# Side-chain swaps in a nanobody against a Lachnospiraceae 8-oxo-dGTP diphosphatase

A helical glutamate, ringed by polar side chains from a nanobody's CDR2, marks this site on 8-oxo-dGTP diphosphatase from Lachnospiraceae. Nearby, other acidic residues border a hydrophobic patch.

Target sequence: MKNHKLIDGRLLQTNKKFSALKESQKTKIAEWEYEAYKDCYLKYKKVPDKRRVDEILISVFEKIEAAEIWIPEDEIYKHYQSRHSKLLKRLKKEFSEDFQDENVTE

Starting nanobody (VHH): EVQLQESGGGLVQAGGSLRLSCAASGSTSGILGMGWYRQAPGKQREVVAVITSSGRINYVDSVKGRFTISRDNAKNTVYLQMNSLKPEDTAVYYCNVRRWRSGRIDEWGKGTLVTVSS

Co-folded model of the target and the binder:
């Protein structure tokens, strides 16, 4: 197939989209993205910025690989980037005391 | 930039053994997998053995039971133990590192020649 390539000794679909994943897999990946985002926040004591994207995604890729989920890394990159505002909102709720000045009016 | 240093190639008689090493240095964050490919004269480069970041291993069928890939994560080094070598194993062996740095990057070594004489 033209849309397949040998990756790590396995023939995998190179054009697979995030939307083609099972709903359970999408949910797991979204949770792994938040966990990595949160871990980065706790490590550096500040909201993750663009410099931390690769570090966060490497953590997510490791969990995806361990769970035997095939999805091109670029699809995870795009998914993470599209969710940044949701990740930040979730972080602020979980650590509301750290953001008290920003969240007073909620 | 990642630099890949391969070693361990050479001339060996059929039935013999060689051990290949490949050390990754430089900006080595984000390694997703490491492995060995080979290219015989007039043929396309083919996968030999790969090991992923989670430790999953895959071999091409023709080397199963004869070759063993391993990795030292602390040194970012991958090894290929090649036993029971056959003339058909003659090729240039290339180290490959797949990594992520704002996109997928495949890093390739310069290759090390393995010649198996009958």

All structures and changes in binding described here are computed, and none is measured. Numbering runs sequentially along each chain and follows no antibody scheme.

The glutamate is target E65, which accepts hydrogen bonds from binder T52 and S54 and forms a salt bridge with binder R56. Binder L32 in CDR1 and W100 in CDR3 cover the patch around target F61, while binder R98 pairs with target D8 and E73. Every swap is made in the running best binder, initially the starting design.

## 1. G30F

Against the target, the G30F form is predicted to perform far worse than the running best. Binder G30, in CDR1, only grazes target I58. With phenylalanine there the complex cannot be modelled reliably, so the contacts leave the loss unexplained.

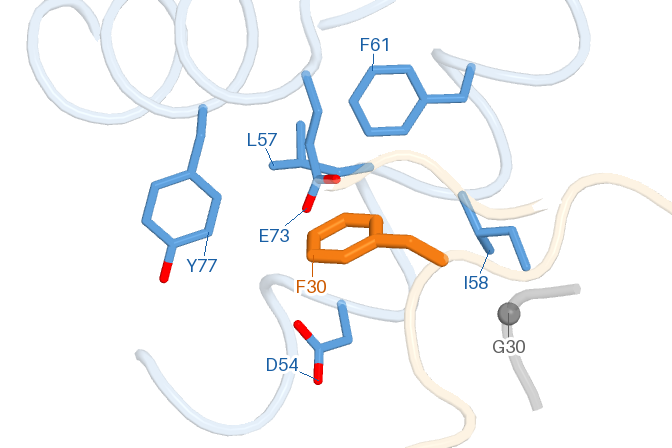
G30F is shown with the old residue in gray, the new one in orange, and target residues including D54, I58 and F61 in blue. These views use one predicted model apiece and draw its polar contacts as dashes; a bond that most other predictions lack is treated as absent in the text.

## 2. R56S

Predicted affinity following R56S turns out far lower. Binder R56 forms salt bridges with target E65 and E68 and a hydrogen bond to the E65 backbone, despite lying near the like-charged target R10. The variant has no dependable pose, plausibly because a short, neutral serine cannot replace those links.

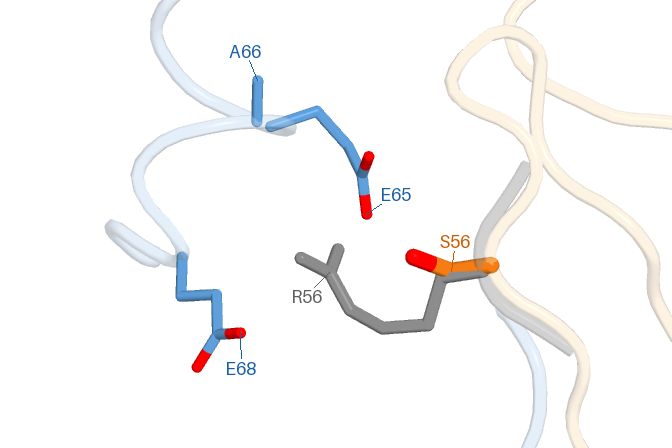
R56S is overlaid on the earlier pose beside target E65, A66 and E68.

## 3. N58D/S102A

Put simply, N58D/S102A is expected to make this binder stick far less tightly. Binder N58, in CDR2, hydrogen bonds to the backbone of target D8 and rests against R10, while binder S102, in CDR3, hydrogen bonds to target D54. Both swaps remove a side-chain donor, but the new placement is uncertain and neither can be singled out.

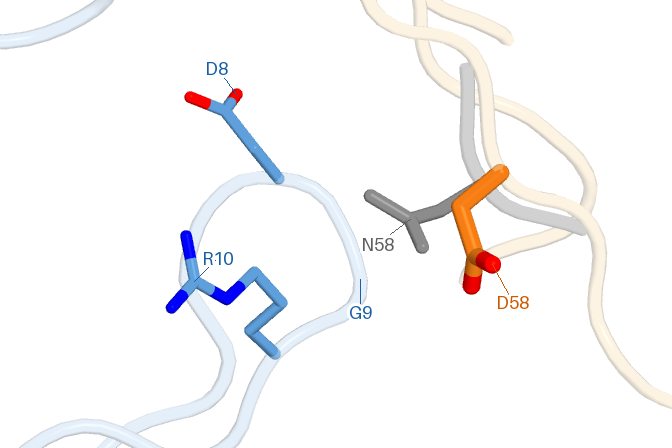
N58D is overlaid on the earlier pose beside target D8, G9 and R10.

## 4. R104Y

Swapped into the running best, R104Y severely impairs modelled binding. Binder R104, in CDR3, lies against target I7 and makes no salt bridge to the target. Tyrosine could in principle cover an isoleucine too, and without a reliable pose the cause remains open.

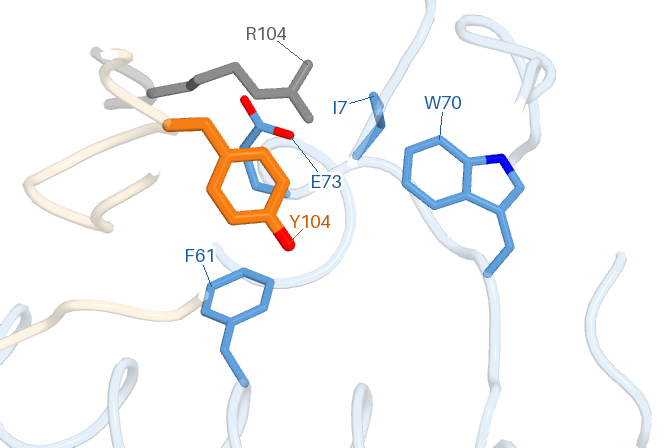
R104Y is shown with target I7, F61, W70 and E73.

## 5. S54K

The S54K form is computed to perform far worse against the target than the running best. Binder S54 hydrogen bonds to target E65 and sits against A66. Lysine would seem to suit this acidic helix, yet it yields no convincing pose, suggesting that a small hydroxyl side chain matters more here than charge.

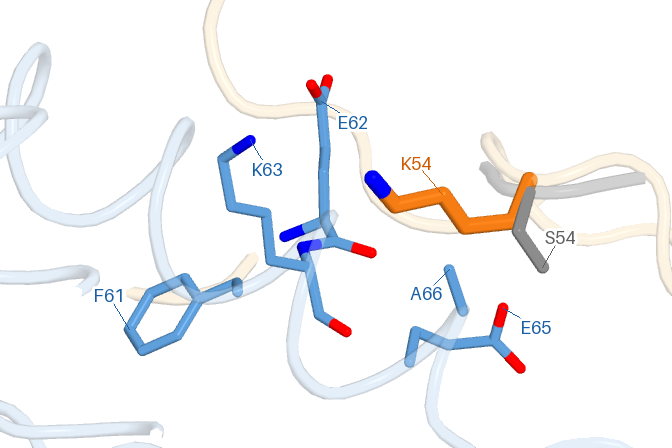
S54K is superimposed on the earlier pose near target E62, E65 and A66.

## 6. S53I

Following S53I, predicted affinity turns out far higher. Binder S53, in CDR2, scarcely reaches target E62, whereas isoleucine packs against both E62 and E65. Glutamate has a nonpolar stretch beneath its charged tip, and covering it probably supplies the gain without sacrificing an interface hydrogen bond. This design becomes the running best, and S53I is carried forward.

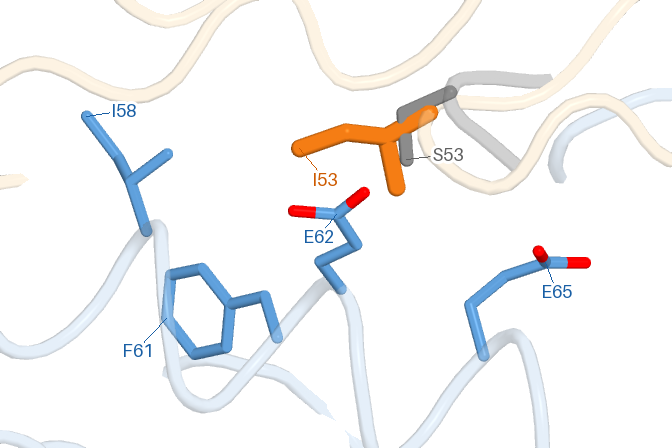
S53I is shown with target I58, F61, E62 and E65.

## 7. G30F

In short, G30F on the I53 background makes the binder stick far less tightly in the prediction. The glycine's light touch on target I58 again gives way to an uncertain placement, so the added CDR2 packing is apparently not enough to accommodate this swap.

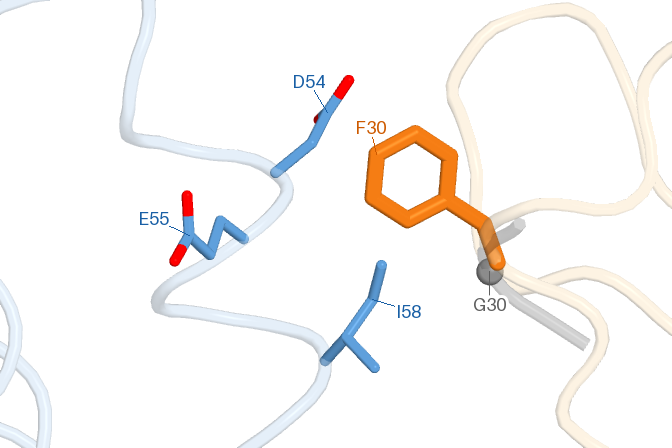
G30F is laid onto the earlier pose beside target D54, E55 and I58.

## 8. R56P

Introduced into the running best, R56P sharply weakens predicted binding. Here binder R56 holds target E65 by a salt bridge and a hydrogen bond to its backbone, and leans on E68. Proline offers neither charge nor donor and may also distort CDR2, although no trustworthy pose shows this.

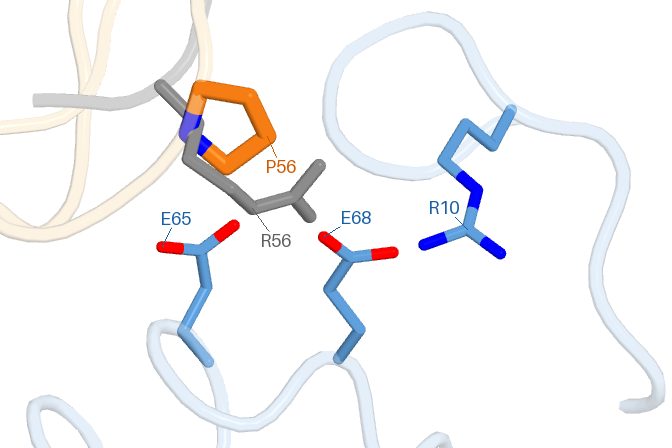
R56P is laid onto the earlier pose beside target R10, E65 and E68.

## 9. T52D

Against the target, the T52D form is expected to fare far worse than the running best. Binder T52 fits between target D8 and E65 and hydrogen bonds to the latter. The variant cannot be placed with confidence, and repulsion from those flanking carboxylates is a likely reason.

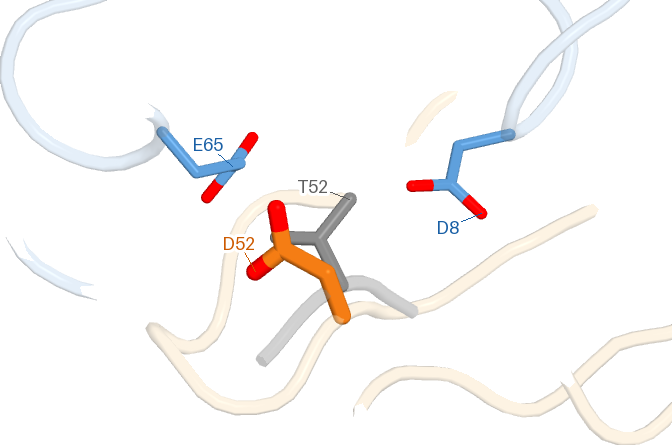
T52D is overlaid on the earlier pose with target D8 and E65.

## 10. V50Q

Computed affinity after V50Q comes out far lower. Binder V50, in CDR2, rests on target D8, the aspartate that binder R98 also engages. A longer, polar glutamine may crowd this arrangement, but its own contacts are unresolved.

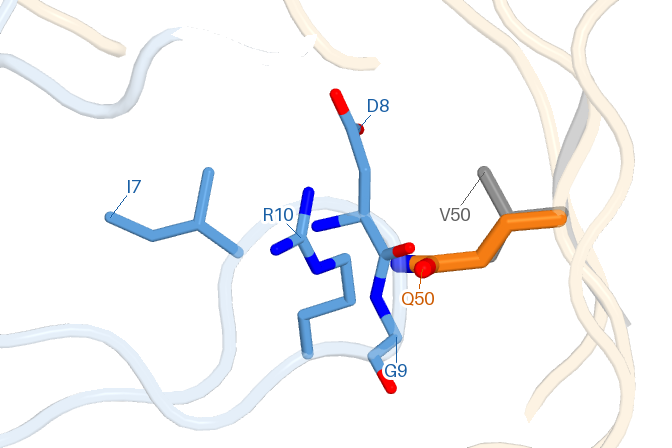
V50Q is superimposed on the earlier pose near target I7, D8, G9 and R10.

## 11. G30F/W100F

Put simply, G30F/W100F is predicted to make the binder stick less tightly. Binder F30 now covers target D54, E55 and I58, where glycine only brushed I58. Binder F100 retains the tryptophan's packing on target D54, L57, F61, E73 and Y77, but loses I58 and, lacking the indole NH, the hydrogen bond to D54.

Elsewhere, binder I53 reaches target I58, and binder R56 and R101 gain salt bridges to target E68 and D54, respectively. Binder R56 also moves clear of target R10, while binder S102 loses a hydrogen bond to target D54. Poorer hydrogen bonding to that aspartate may outweigh the gains, yet the pair costs less than G30F alone, so W100F cannot simply be blamed.

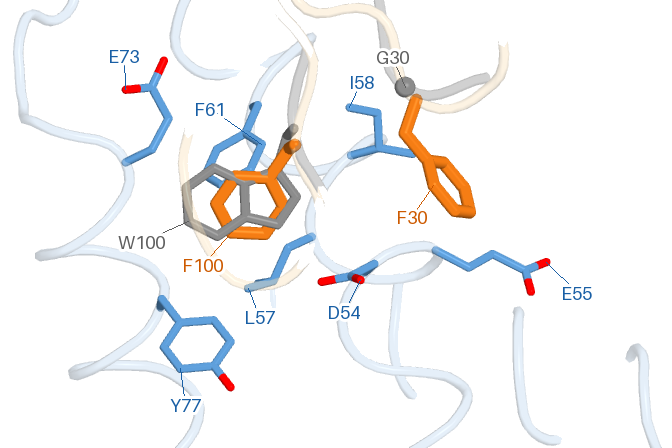
W100F and G30F are shown with target residues including D54, I58, F61 and Y77.

## 12. R56K

Swapped into the running best, R56K greatly impairs computed binding. Lysine preserves the charge that binder R56 presents to target E65, but gives no reliable pose. Taken with serine and proline, this suggests that the position needs arginine's reach and its flat, hydrogen-bonding guanidinium group.

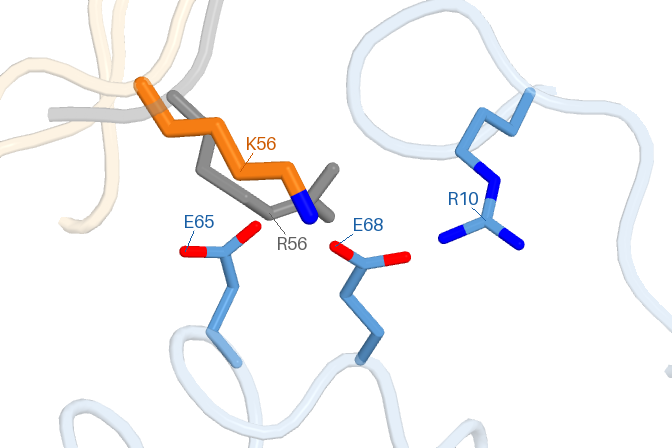
R56K is overlaid on the earlier pose near target R10, E65 and E68.

## 13. G30F/S102G

The G30F/S102G form performs far worse than the running best in the prediction, and its placement is uncertain. It adds bulk where binder G30 skims target I58 and removes the binder hydroxyl that bonds to target D54. Since G30F alone is already very costly, the share due to S102G is unknown.

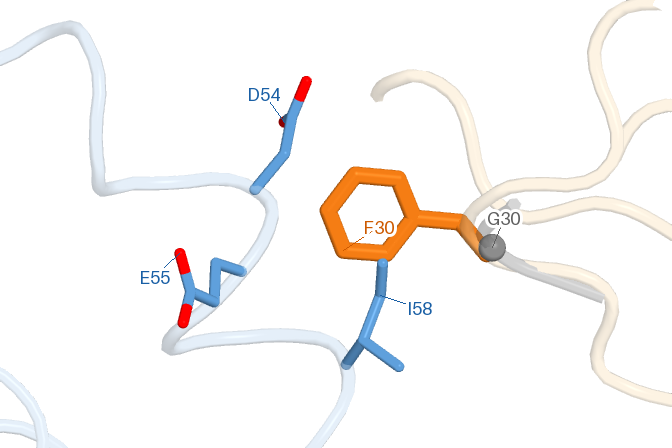
G30F is superimposed on the earlier pose with target D54, E55 and I58.

## 14. S54M/R101K

Modelled affinity following S54M/R101K turns out far lower. Binder M54 lies against target E62 and E65, giving up the serine's hydrogen bond to E65 and its contact with A66. Neighboring binder I53 also loses its packing on target E65. Binder residue 101, in CDR3, hardly meets target D54 as either arginine or lysine, so the contacts point toward S54M, although the swaps are not tested separately.

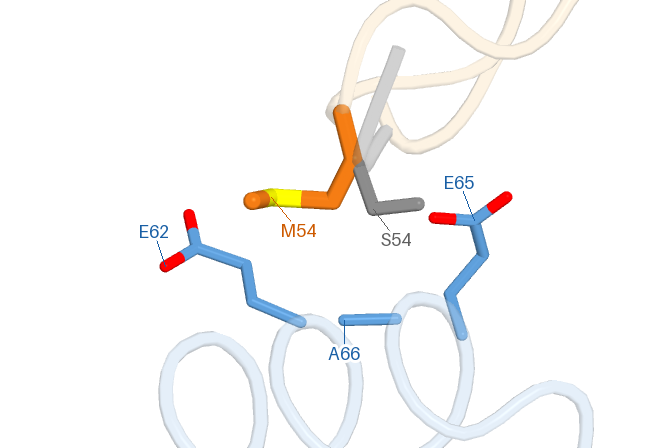
S54M is shown with target E62, E65 and A66.

## 15. S54W/S102T

In plain terms, S54W/S102T is expected to loosen the binder's hold greatly. Tryptophan puts a large ring where binder S54 fits against target E65 and A66, while threonine keeps a hydroxyl at the position facing target D54. Crowding in CDR2 is plausible, but there is no dependable pose and either swap could contribute.

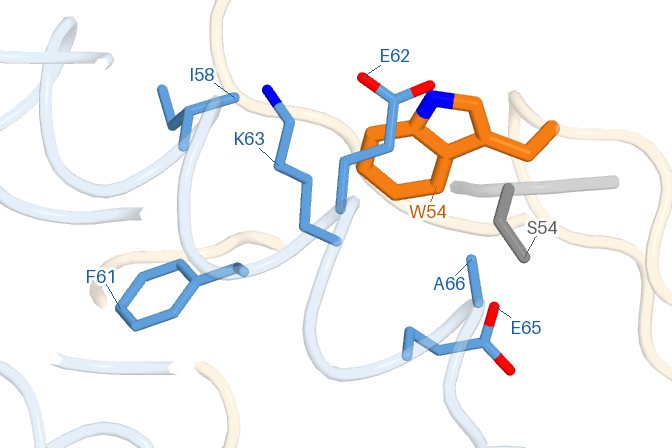
S54W is laid onto the earlier pose near target F61, E62, E65 and A66.

## 16. G30V/S54Y

Placed in the running best, G30V/S54Y strongly reduces predicted binding and leaves the pose unresolved. Valine adds a branched side chain near target I58, and tyrosine probably holds its hydroxyl too far out to replace the serine's bond to target E65. The result fits a need for a small residue at binder position 54 without isolating it.

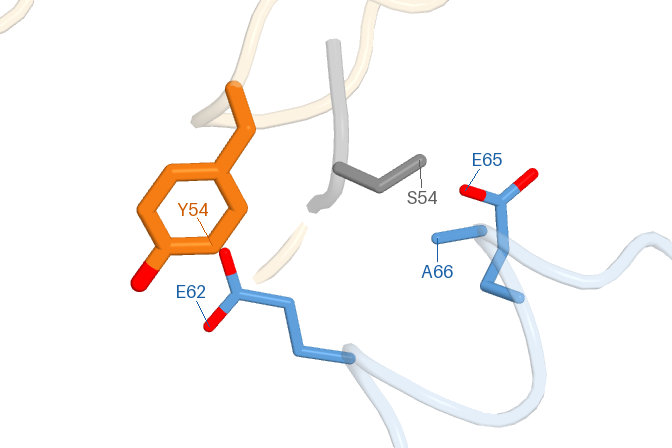
S54Y is overlaid on the earlier pose beside target E62, E65 and A66.

## 17. S102D

Against the target, the S102D form is predicted to perform on a par with the running best. Binder D102 loses the serine's side-chain hydrogen bond to target D54 but keeps the one from its backbone. The hydroxyl therefore appears dispensable, at least with aspartate in its place. The swap is not carried forward.

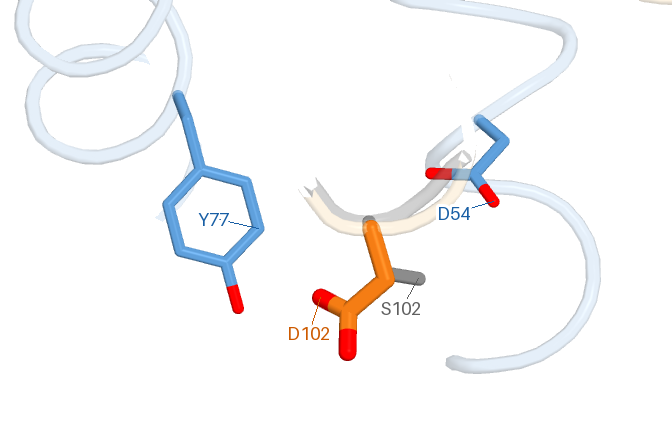
S102D is shown with target D54 and Y77.

## 18. G30F/R104S

Predicted affinity following G30F/R104S turns out higher, and this design becomes the running best. Binder F30 extends the glycine's faint contact with target I58 into packing on D54, E55 and I58. Binder S104 gives up the arginine's contact with target I7 and just reaches D74. In addition, binder I53 gains contact with target I58, and binder R56 regains its salt bridge to target E68.

Comparison with design 7 shows that R104S changes how F30 is tolerated. A smaller CDR3 residue may let the loops settle around the new ring, but the contacts do not establish this, and R104S is never tested alone.

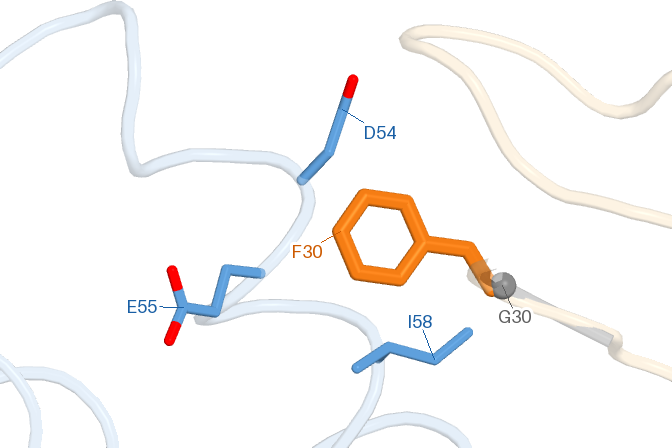
G30F is shown with target D54, E55 and I58.

## What the target wants from a binder

The overall best design is G30F/S53I/R104S, which has a confidently modelled interface and is predicted to bind far better than the start.

Final sequence: EVQLQESGGGLVQAGGSLRLSCAASGSTSFILGMGWYRQAPGKQREVVAVITISGRINYVDSVKGRFTISRDNAKNTVYLQMNSLKPEDTAVYYCNVRRWRSGSIDEWGKGTLVTVSS

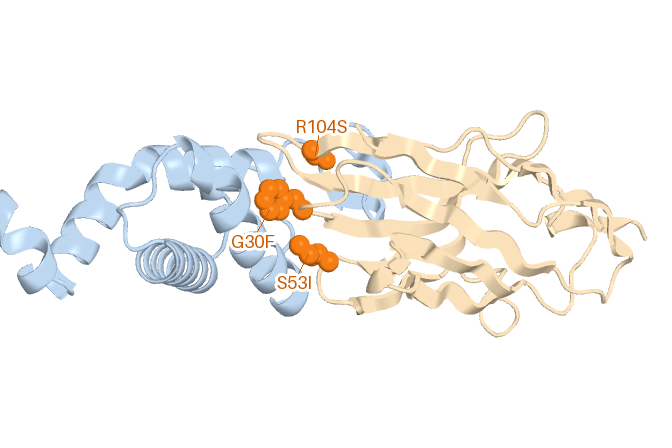
The final complex is shown with the target in pale blue, the binder in pale orange, and side chains that differ from the start as orange spheres.

The predictions favor a closely fitted CDR2 around target E65, with small hydroxyl side chains at binder T52 and S54, arginine at 56, and hydrophobic isoleucine at 53 lying along target I58, F61, E62 and E65. They also favor compact binder V50 against target D8. Binder L32 and W100 cover target F61, binder N58 bonds to the target D8 backbone, and binder R98 bridges target D8 and E73. These are retained, although no design tests any of them individually.

At the edges, the predictions favor binder F30 over target D54, E55 and I58 when it comes with binder S104, and they accept serine or aspartate at binder position 102, whose backbone bonds to target D54. They disfavor F30 on its own, larger residues at binder position 54, an acid at 52, glutamine at 50, tyrosine at 104 and every tested replacement of R56. Acidic as the site is, predicted binding appears to depend more on side-chain shape and hydrogen-bond geometry than on positive charge alone.